# Side-chain replacements in a nanobody against cytidine deaminase

A phenylalanine lies near charged helical residues and a neighbouring strand on the cytidine deaminase of Oceanispirochaeta sp. M1, the target of this nanobody. All structures and binding outcomes here are computed, and none is measured experimentally.

Target sequence: MNMEELMEKARAAAEFSYSPYSKFRVGAALLCKNGEVITGTNIENRSFGLTVCAERNALGTALGKGITEFEALAVSCPDADYAVSPCGACRQVISEFTTDDFPISFQGDKGEVVNRTMSELFPDNALNELKD

Starting nanobody: QVQLVESGGGLVQPGGSLRLSCAASGSTSNIGLMGWYRQAPGEQRESVASMGRRGNADYADSVKGRFTISRDNAKNTVALQMNSLKPEDTAVYYCHAIDQDDYILYDYWGQGTQVTVSS

Structure prediction before any mutation:
Amino acid sequence: MNMEELMEKARAAAEFSYSPYSKFRVGAALLCKNGEVITGTNIENRSFGLTVCAERNALGTALGKGITEFEALAVSCPDADYAVSPCGACRQVISEFTTDDFPISFQGDKGEVVNRTMSELFPDNALNELKD
Amino acid sequence: QVQLVESGGGLVQPGGSLRLSCAASGSTSNIGLMGWYRQAPGEQRESVASMGRRGNADYADSVKGRFTISRDNAKNTVALQMNSLKPEDTAVYYCHAIDQDDYILYDYWGQGTQVTVSS
């Protein structure tokens, strides 16, 4: 499965977003090493600081199913006409379960698929020593 | 399980029009995305157009302004209106759907329908 295909799955996931306040849908597709693609959506709260990102929900769902090894992540924001990349909190959380070369895709400024590695998104991770 | 059946392909002259249709059956309640791919001989399969449940459409650059996708969620159908057809649009067109079941995303494909634009 290539990253464009994974992004299309993330776009499908966004259709199930809970985003009644901002109307900003986010979908995530988490490709697992067992071949399954786990969906995640944002869960918006009226207190925006309590909103949960699609990426973290996909990860939580995978972990709840007993899946701990991942191949790639895609994040889609079909309502945006600008680049949307994972937030800093999601970069930290995802880095717990991924290697430096783990591929992550998201939407660029022109709607193109932007491909990055975990280390490109989260350089100089001060907590890596604790992962060992 | 989702089954997809396409119709509407055929032979058309350059500048002509065709309308493709696809009906989904089976366990269709969680189909998030429906759309069309095409594959010309010797080429890789490429996305043409897709539409989410809320009506947002996405198009390949090569078909923008000429093709229009529409979706009927109640009937679980998707259609592709193809206008101003060119010889390079000649391909097998495949209906495609992405659904989710138990939080896992799955692809489903139709058998394909031939579109031939004769120069």

Numbering is sequential along each chain, without an antibody scheme. Each design is made from, and compared with, the best so far, called the parent.

Initially, the binder's CDR3 shares backbone hydrogen bonds with target strand residues Val37 and Thr39, while CDR2 reaches target Arg11, Glu15 and Arg25. Binder Leu33 and Ile98 rest against the helix at target Glu8 and Ala12.

## Ile104 to Tyr

With Ile104 to Tyr, predicted binding gets far worse. The isoleucine lies against target Glu36, between binder residues that hydrogen-bond to the strand. The variant cannot be placed reliably, perhaps because a large ring disturbs that pairing.

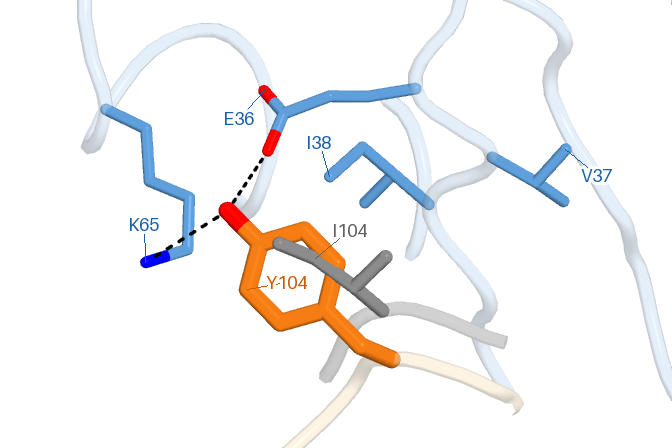
Ile104 to Tyr near Glu36, Val37 and Ile38, with the old side chain gray, the new one orange and target residues blue. Dashes in these pictures mark polar contacts in a single prediction; the text counts only contacts that most of the models share.

## Arg54 to Tyr, Asn56 to Tyr, Ile104 to Tyr and Leu105 to Ile

Carrying these replacements, the binder forms a far weaker predicted interaction than the parent, with no dependable pose. In the parent, Arg54 and Asn56 hydrogen-bond to target Glu15 and Arg11, and Leu105 pairs with target Val37. Tyr104 is damaging alone, so the others cannot be judged.

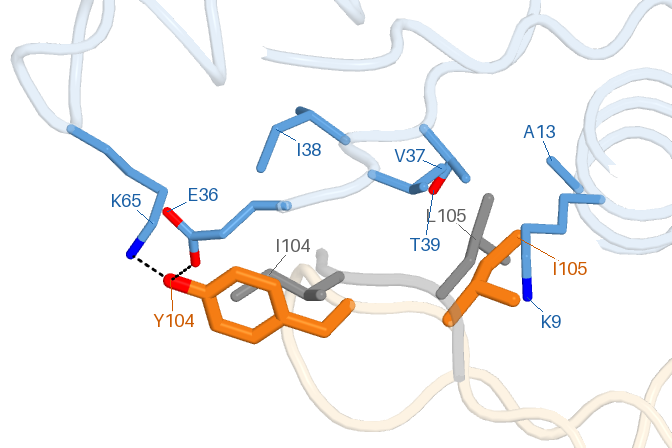
Leu105 to Ile and Ile104 to Tyr near target Lys9, Glu36, Val37 and Thr39.

## Ile104 to Phe

When Phe replaces Ile104, predicted affinity falls sharply and the binder's position is again uncertain. Phenylalanine lacks tyrosine's hydroxyl, which points to the ring itself as the problem beside target Glu36.

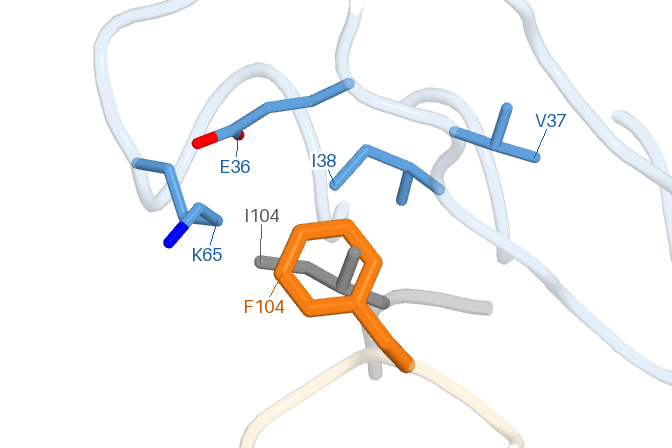
Ile104 to Phe near target Glu36, Val37 and Ile38.

## Arg54 to Leu, Ala57 to Glu, His96 to Ala and Gln100 to His

Predicted affinity after these replacements stands far below the parent's. Originally, Arg54 meets target Glu15 and Arg25, Gln100 lies against target Phe16, and Ala57 and His96 only graze the helix. No trustworthy complex emerges, and the cause cannot be isolated.

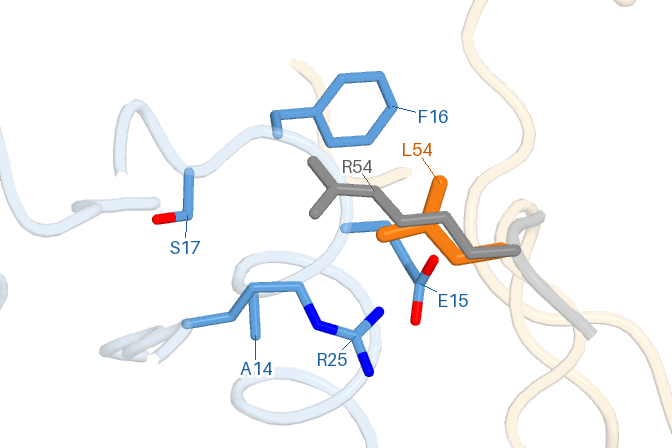
Arg54 to Leu, laid onto the parent's pose, near target Glu15, Phe16 and Arg25.

## Asp58 to Tyr

Checked computationally, Asp58 to Tyr looks like an upgrade, and the design becomes the parent. The aspartate scarcely reaches target Arg11, whereas tyrosine lies against it, so packing along the arginine apparently serves better than a distant opposite charge. Binder Asn56 also gains contact with target Pro78, although binder Ser50 loses its hydrogen bond to Arg11.

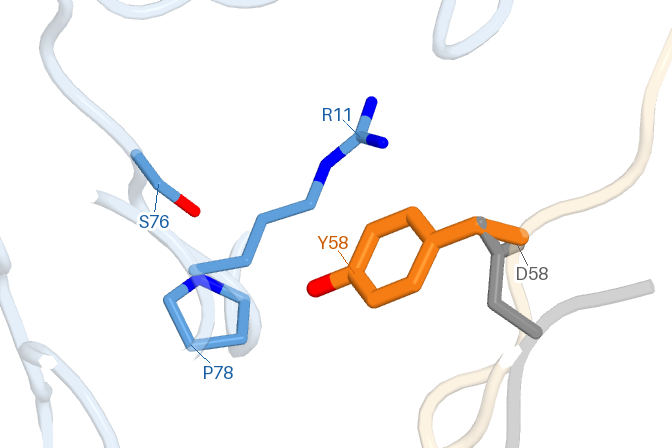
Asp58 to Tyr near target Arg11, Ser76 and Pro78.

## Leu105 to Ala

With Leu105 to Ala, predicted binding gets better, and the replacement is carried forward. In the current parent, leucine contacts target Ala12, Ala13, Phe16 and Thr39. Alanine instead touches target Lys9 and Val37 and restores the starting design's backbone hydrogen bond to Val37. The smaller side chain may let the loop settle against the strand. Framework Ser47 of the binder also gains a hydrogen bond to target Glu8.

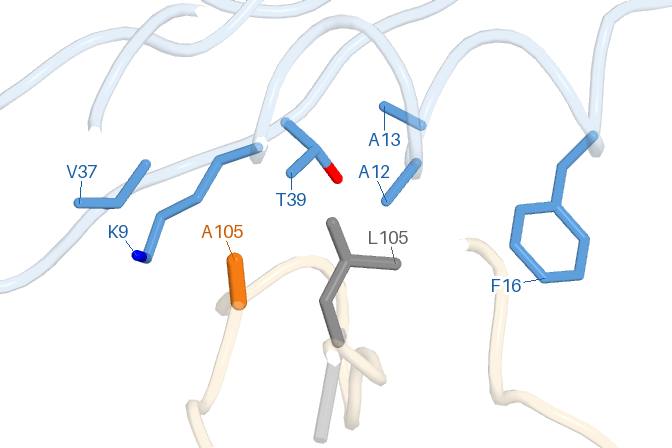
Leu105 to Ala among target Lys9, Ala12, Phe16, Val37 and Thr39.

## Leu33 to Asp, Gly52 to Leu, Tyr103 to Ile and Ala105 to Gly

Carrying this set, the binder is predicted to interact far more weakly, and its placement is unresolved. Asp33 puts an acid where leucine touched target Glu8, and Leu52 adds bulk near target Glu15. The other replacements alter residues that pair with target Thr39 and Val37. Any of these could contribute.

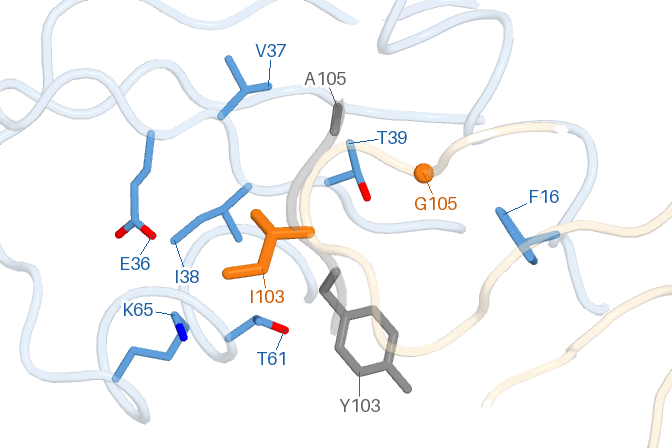
Tyr103 to Ile and Ala105 to Gly near target Val37, Thr39 and Thr61.

## Tyr103 to His

When His replaces Tyr103, predicted affinity holds, and the parent stays. Both residues hydrogen-bond to target Thr39 through their backbone and lie against target Thr61, so either ring seems adequate.

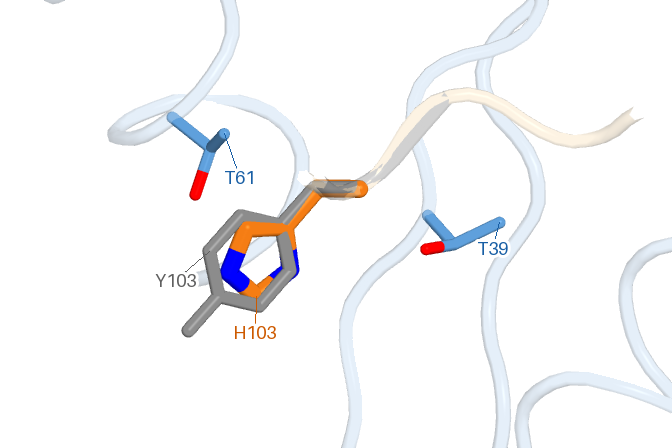
Tyr103 to His beside target Thr39 and Thr61.

## Ile104 to Gln

Predicted affinity after Ile104 to Gln stands below the parent's. Glutamine keeps contact with target Glu36, adds a hydrogen bond to it and reaches target Ile38, but binder Asp102 loses its backbone hydrogen bond to target Lys65. Taken with the aromatic variants, this suggests that a compact, branched aliphatic residue best supports the loop.

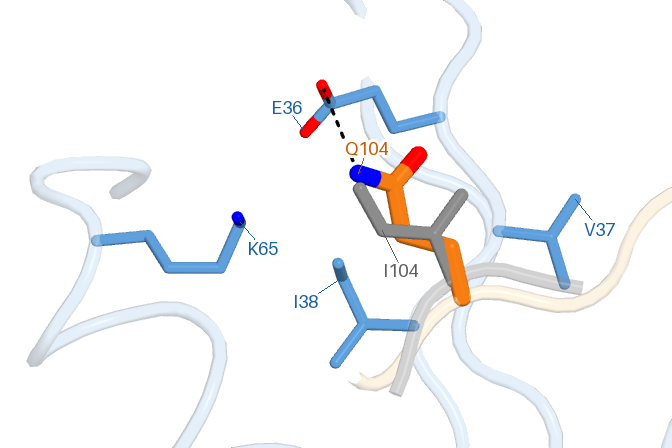
Ile104 to Gln near target Glu36, Ile38 and Lys65.

## Ile98 to Val

In the model, Ile98 to Val makes little difference, and isoleucine is retained. The shorter valine loses target Glu8 but keeps target Lys9 and Ala12, suggesting that the Glu8 contact is dispensable here.

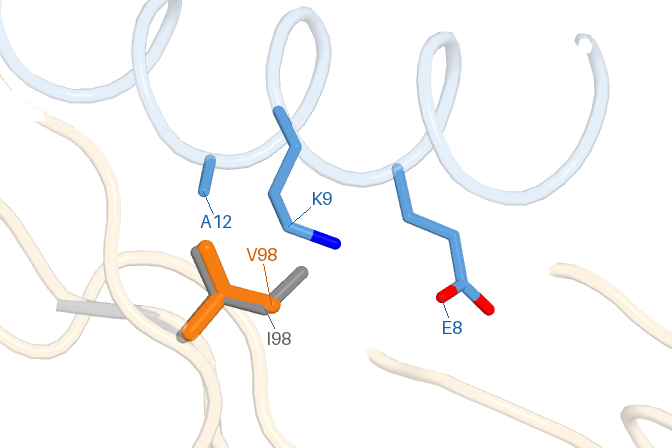
Ile98 to Val beside target Glu8, Lys9 and Ala12.

## Asn30 to Gly, Arg54 to Lys, Gln100 to Ile and Tyr103 to His

With these replacements, predicted binding improves, and all are carried forward. Gln100 touches target Phe16 and hydrogen-bonds to target Thr39; isoleucine gives up that bond but covers target Ala12, Ala13 and Phe16, a nonpolar patch suited to it. Lys54 and His103 preserve their predecessors' contacts, and Gly30, like asparagine, only brushes Phe16. Binder Ile104 loses contact with target Glu36. Ile100 is a plausible source of the gain, but is never tested alone.

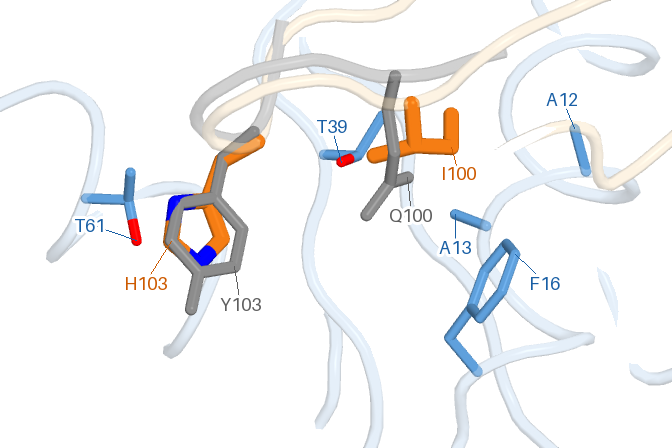
Tyr103 to His and Gln100 to Ile near target Ala12, Ala13, Phe16, Thr39 and Thr61.

## Ser29 to Trp, Leu33 to Lys, Tyr58 to Glu and Ala105 to Asp

Carrying these replacements, the binder has a far weaker predicted interaction and no credible docking position. Trp29 adds bulk near target Phe16. Charges replace the residues resting against target Glu8 and Ala12 (Leu33), Arg11 (Tyr58), and Lys9 and Val37 (Ala105). Complementary charges may not repay lost packing, though the effects are inseparable.

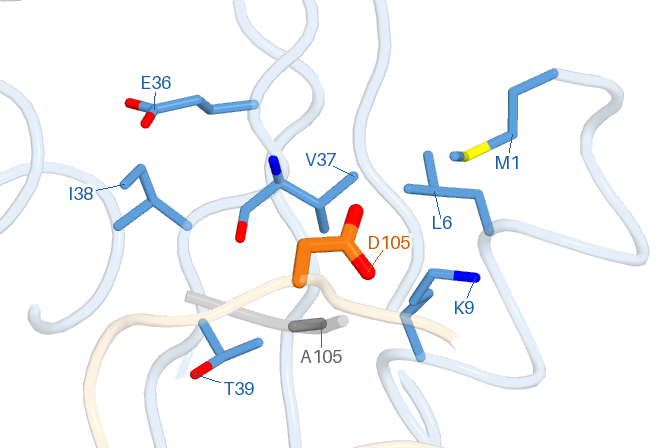
Ala105 to Asp, laid onto the parent's pose, near target Leu6, Lys9 and Val37.

## Tyr58 to Val

When Val replaces Tyr58, predicted affinity is about unchanged, and tyrosine stays. Valine also lies against target Arg11, so a ring appears unnecessary. Binder Leu33 and Ser50 gain contacts with Arg11, while binder Lys54 loses its backbone hydrogen bond to target Glu15.

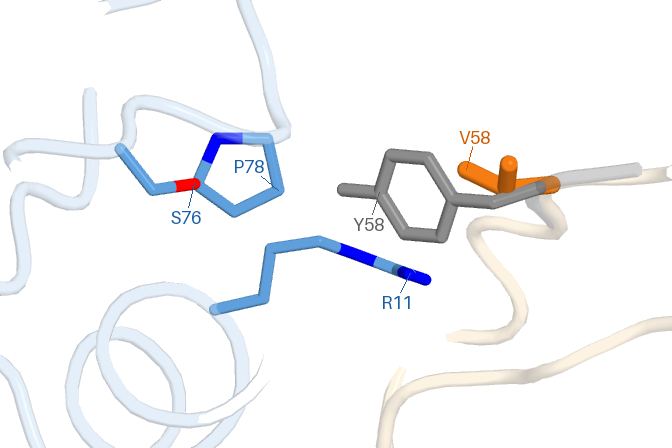
Tyr58 to Val near target Arg11, Ser76 and Pro78.

## Gly32 to Pro

Predicted affinity after Gly32 to Pro stands below the parent's. Glycine hardly touches target Ala12, Glu15 and Phe16, whereas proline presses against them. These added contacts do not explain the decline; proline may constrain the CDR1 backbone unfavorably.

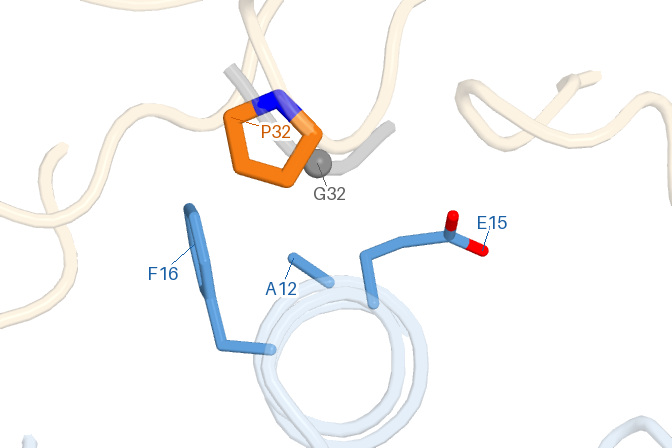
Gly32 to Pro beside target Ala12, Glu15 and Phe16.

## Ile98 to Thr

Checked computationally, Ile98 to Thr looks like a downgrade. Threonine loses target Glu8 and keeps target Lys9 and Ala12, just as the tolerated valine does. Since the two are similar in shape, the likely cost is a hydroxyl against a nonpolar surface.

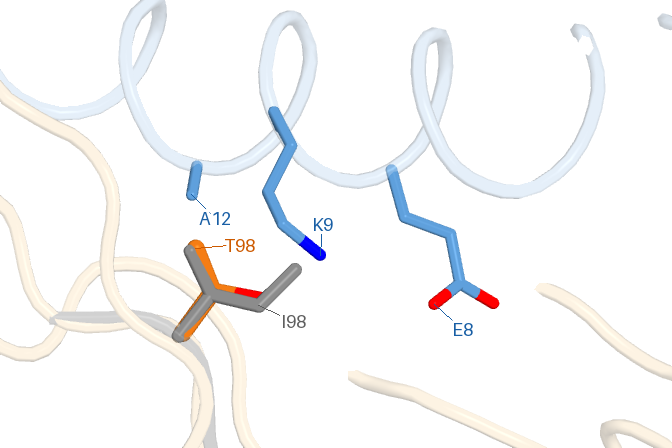
Ile98 to Thr beside target Glu8, Lys9 and Ala12.

## The final design and the target's preferences

The best design carries Gly30, Lys54, Tyr58, Ile100, His103 and Ala105. Its predicted binding is far better than that of the start, and its interface is modelled with confidence.

Final sequence: QVQLVESGGGLVQPGGSLRLSCAASGSTSGIGLMGWYRQAPGEQRESVASMGRKGNAYYADSVKGRFTISRDNAKNTVALQMNSLKPEDTAVYYCHAIDIDDHIAYDYWGQGTQVTVSS

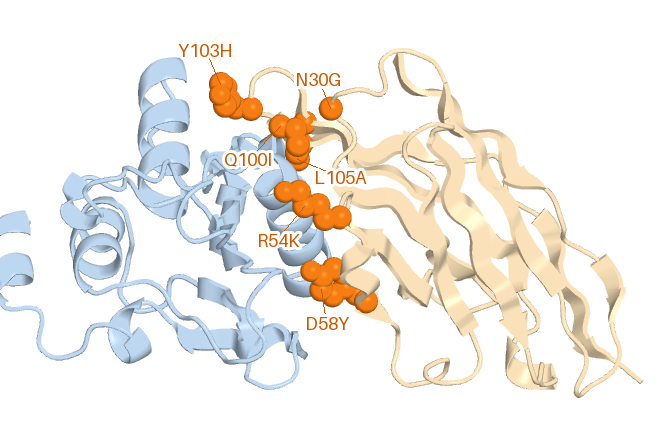
The final complex, with the target pale blue, the binder pale orange and side chains that differ from the start as orange spheres.

The predictions favor nonpolar cover for the target helix around Ala12 and Phe16, supplied by binder Leu33, Ile100, and Ile or Val at 98. They also favor backbone pairing with target Val37 and Thr39, supported by Tyr or His at binder position 103, Ile at 104 and a small Ala at 105. At binder position 58, an uncharged Tyr or Val suits target Arg11.

Polar contacts surround this core, although their individual value is untested. Binder Tyr37 and Ser47 hydrogen-bond to target Glu8, the CDR2 backbone bonds to target Glu15, and binder Asp102 and Asp107 form salt bridges with target Lys65 and Lys9, respectively.

The predictions disfavor aromatic rings above all at binder position 104, and also Gln there, Thr at 98 and Pro at 32. An added contact or hydrogen bond is not by itself a reason to expect tighter binding.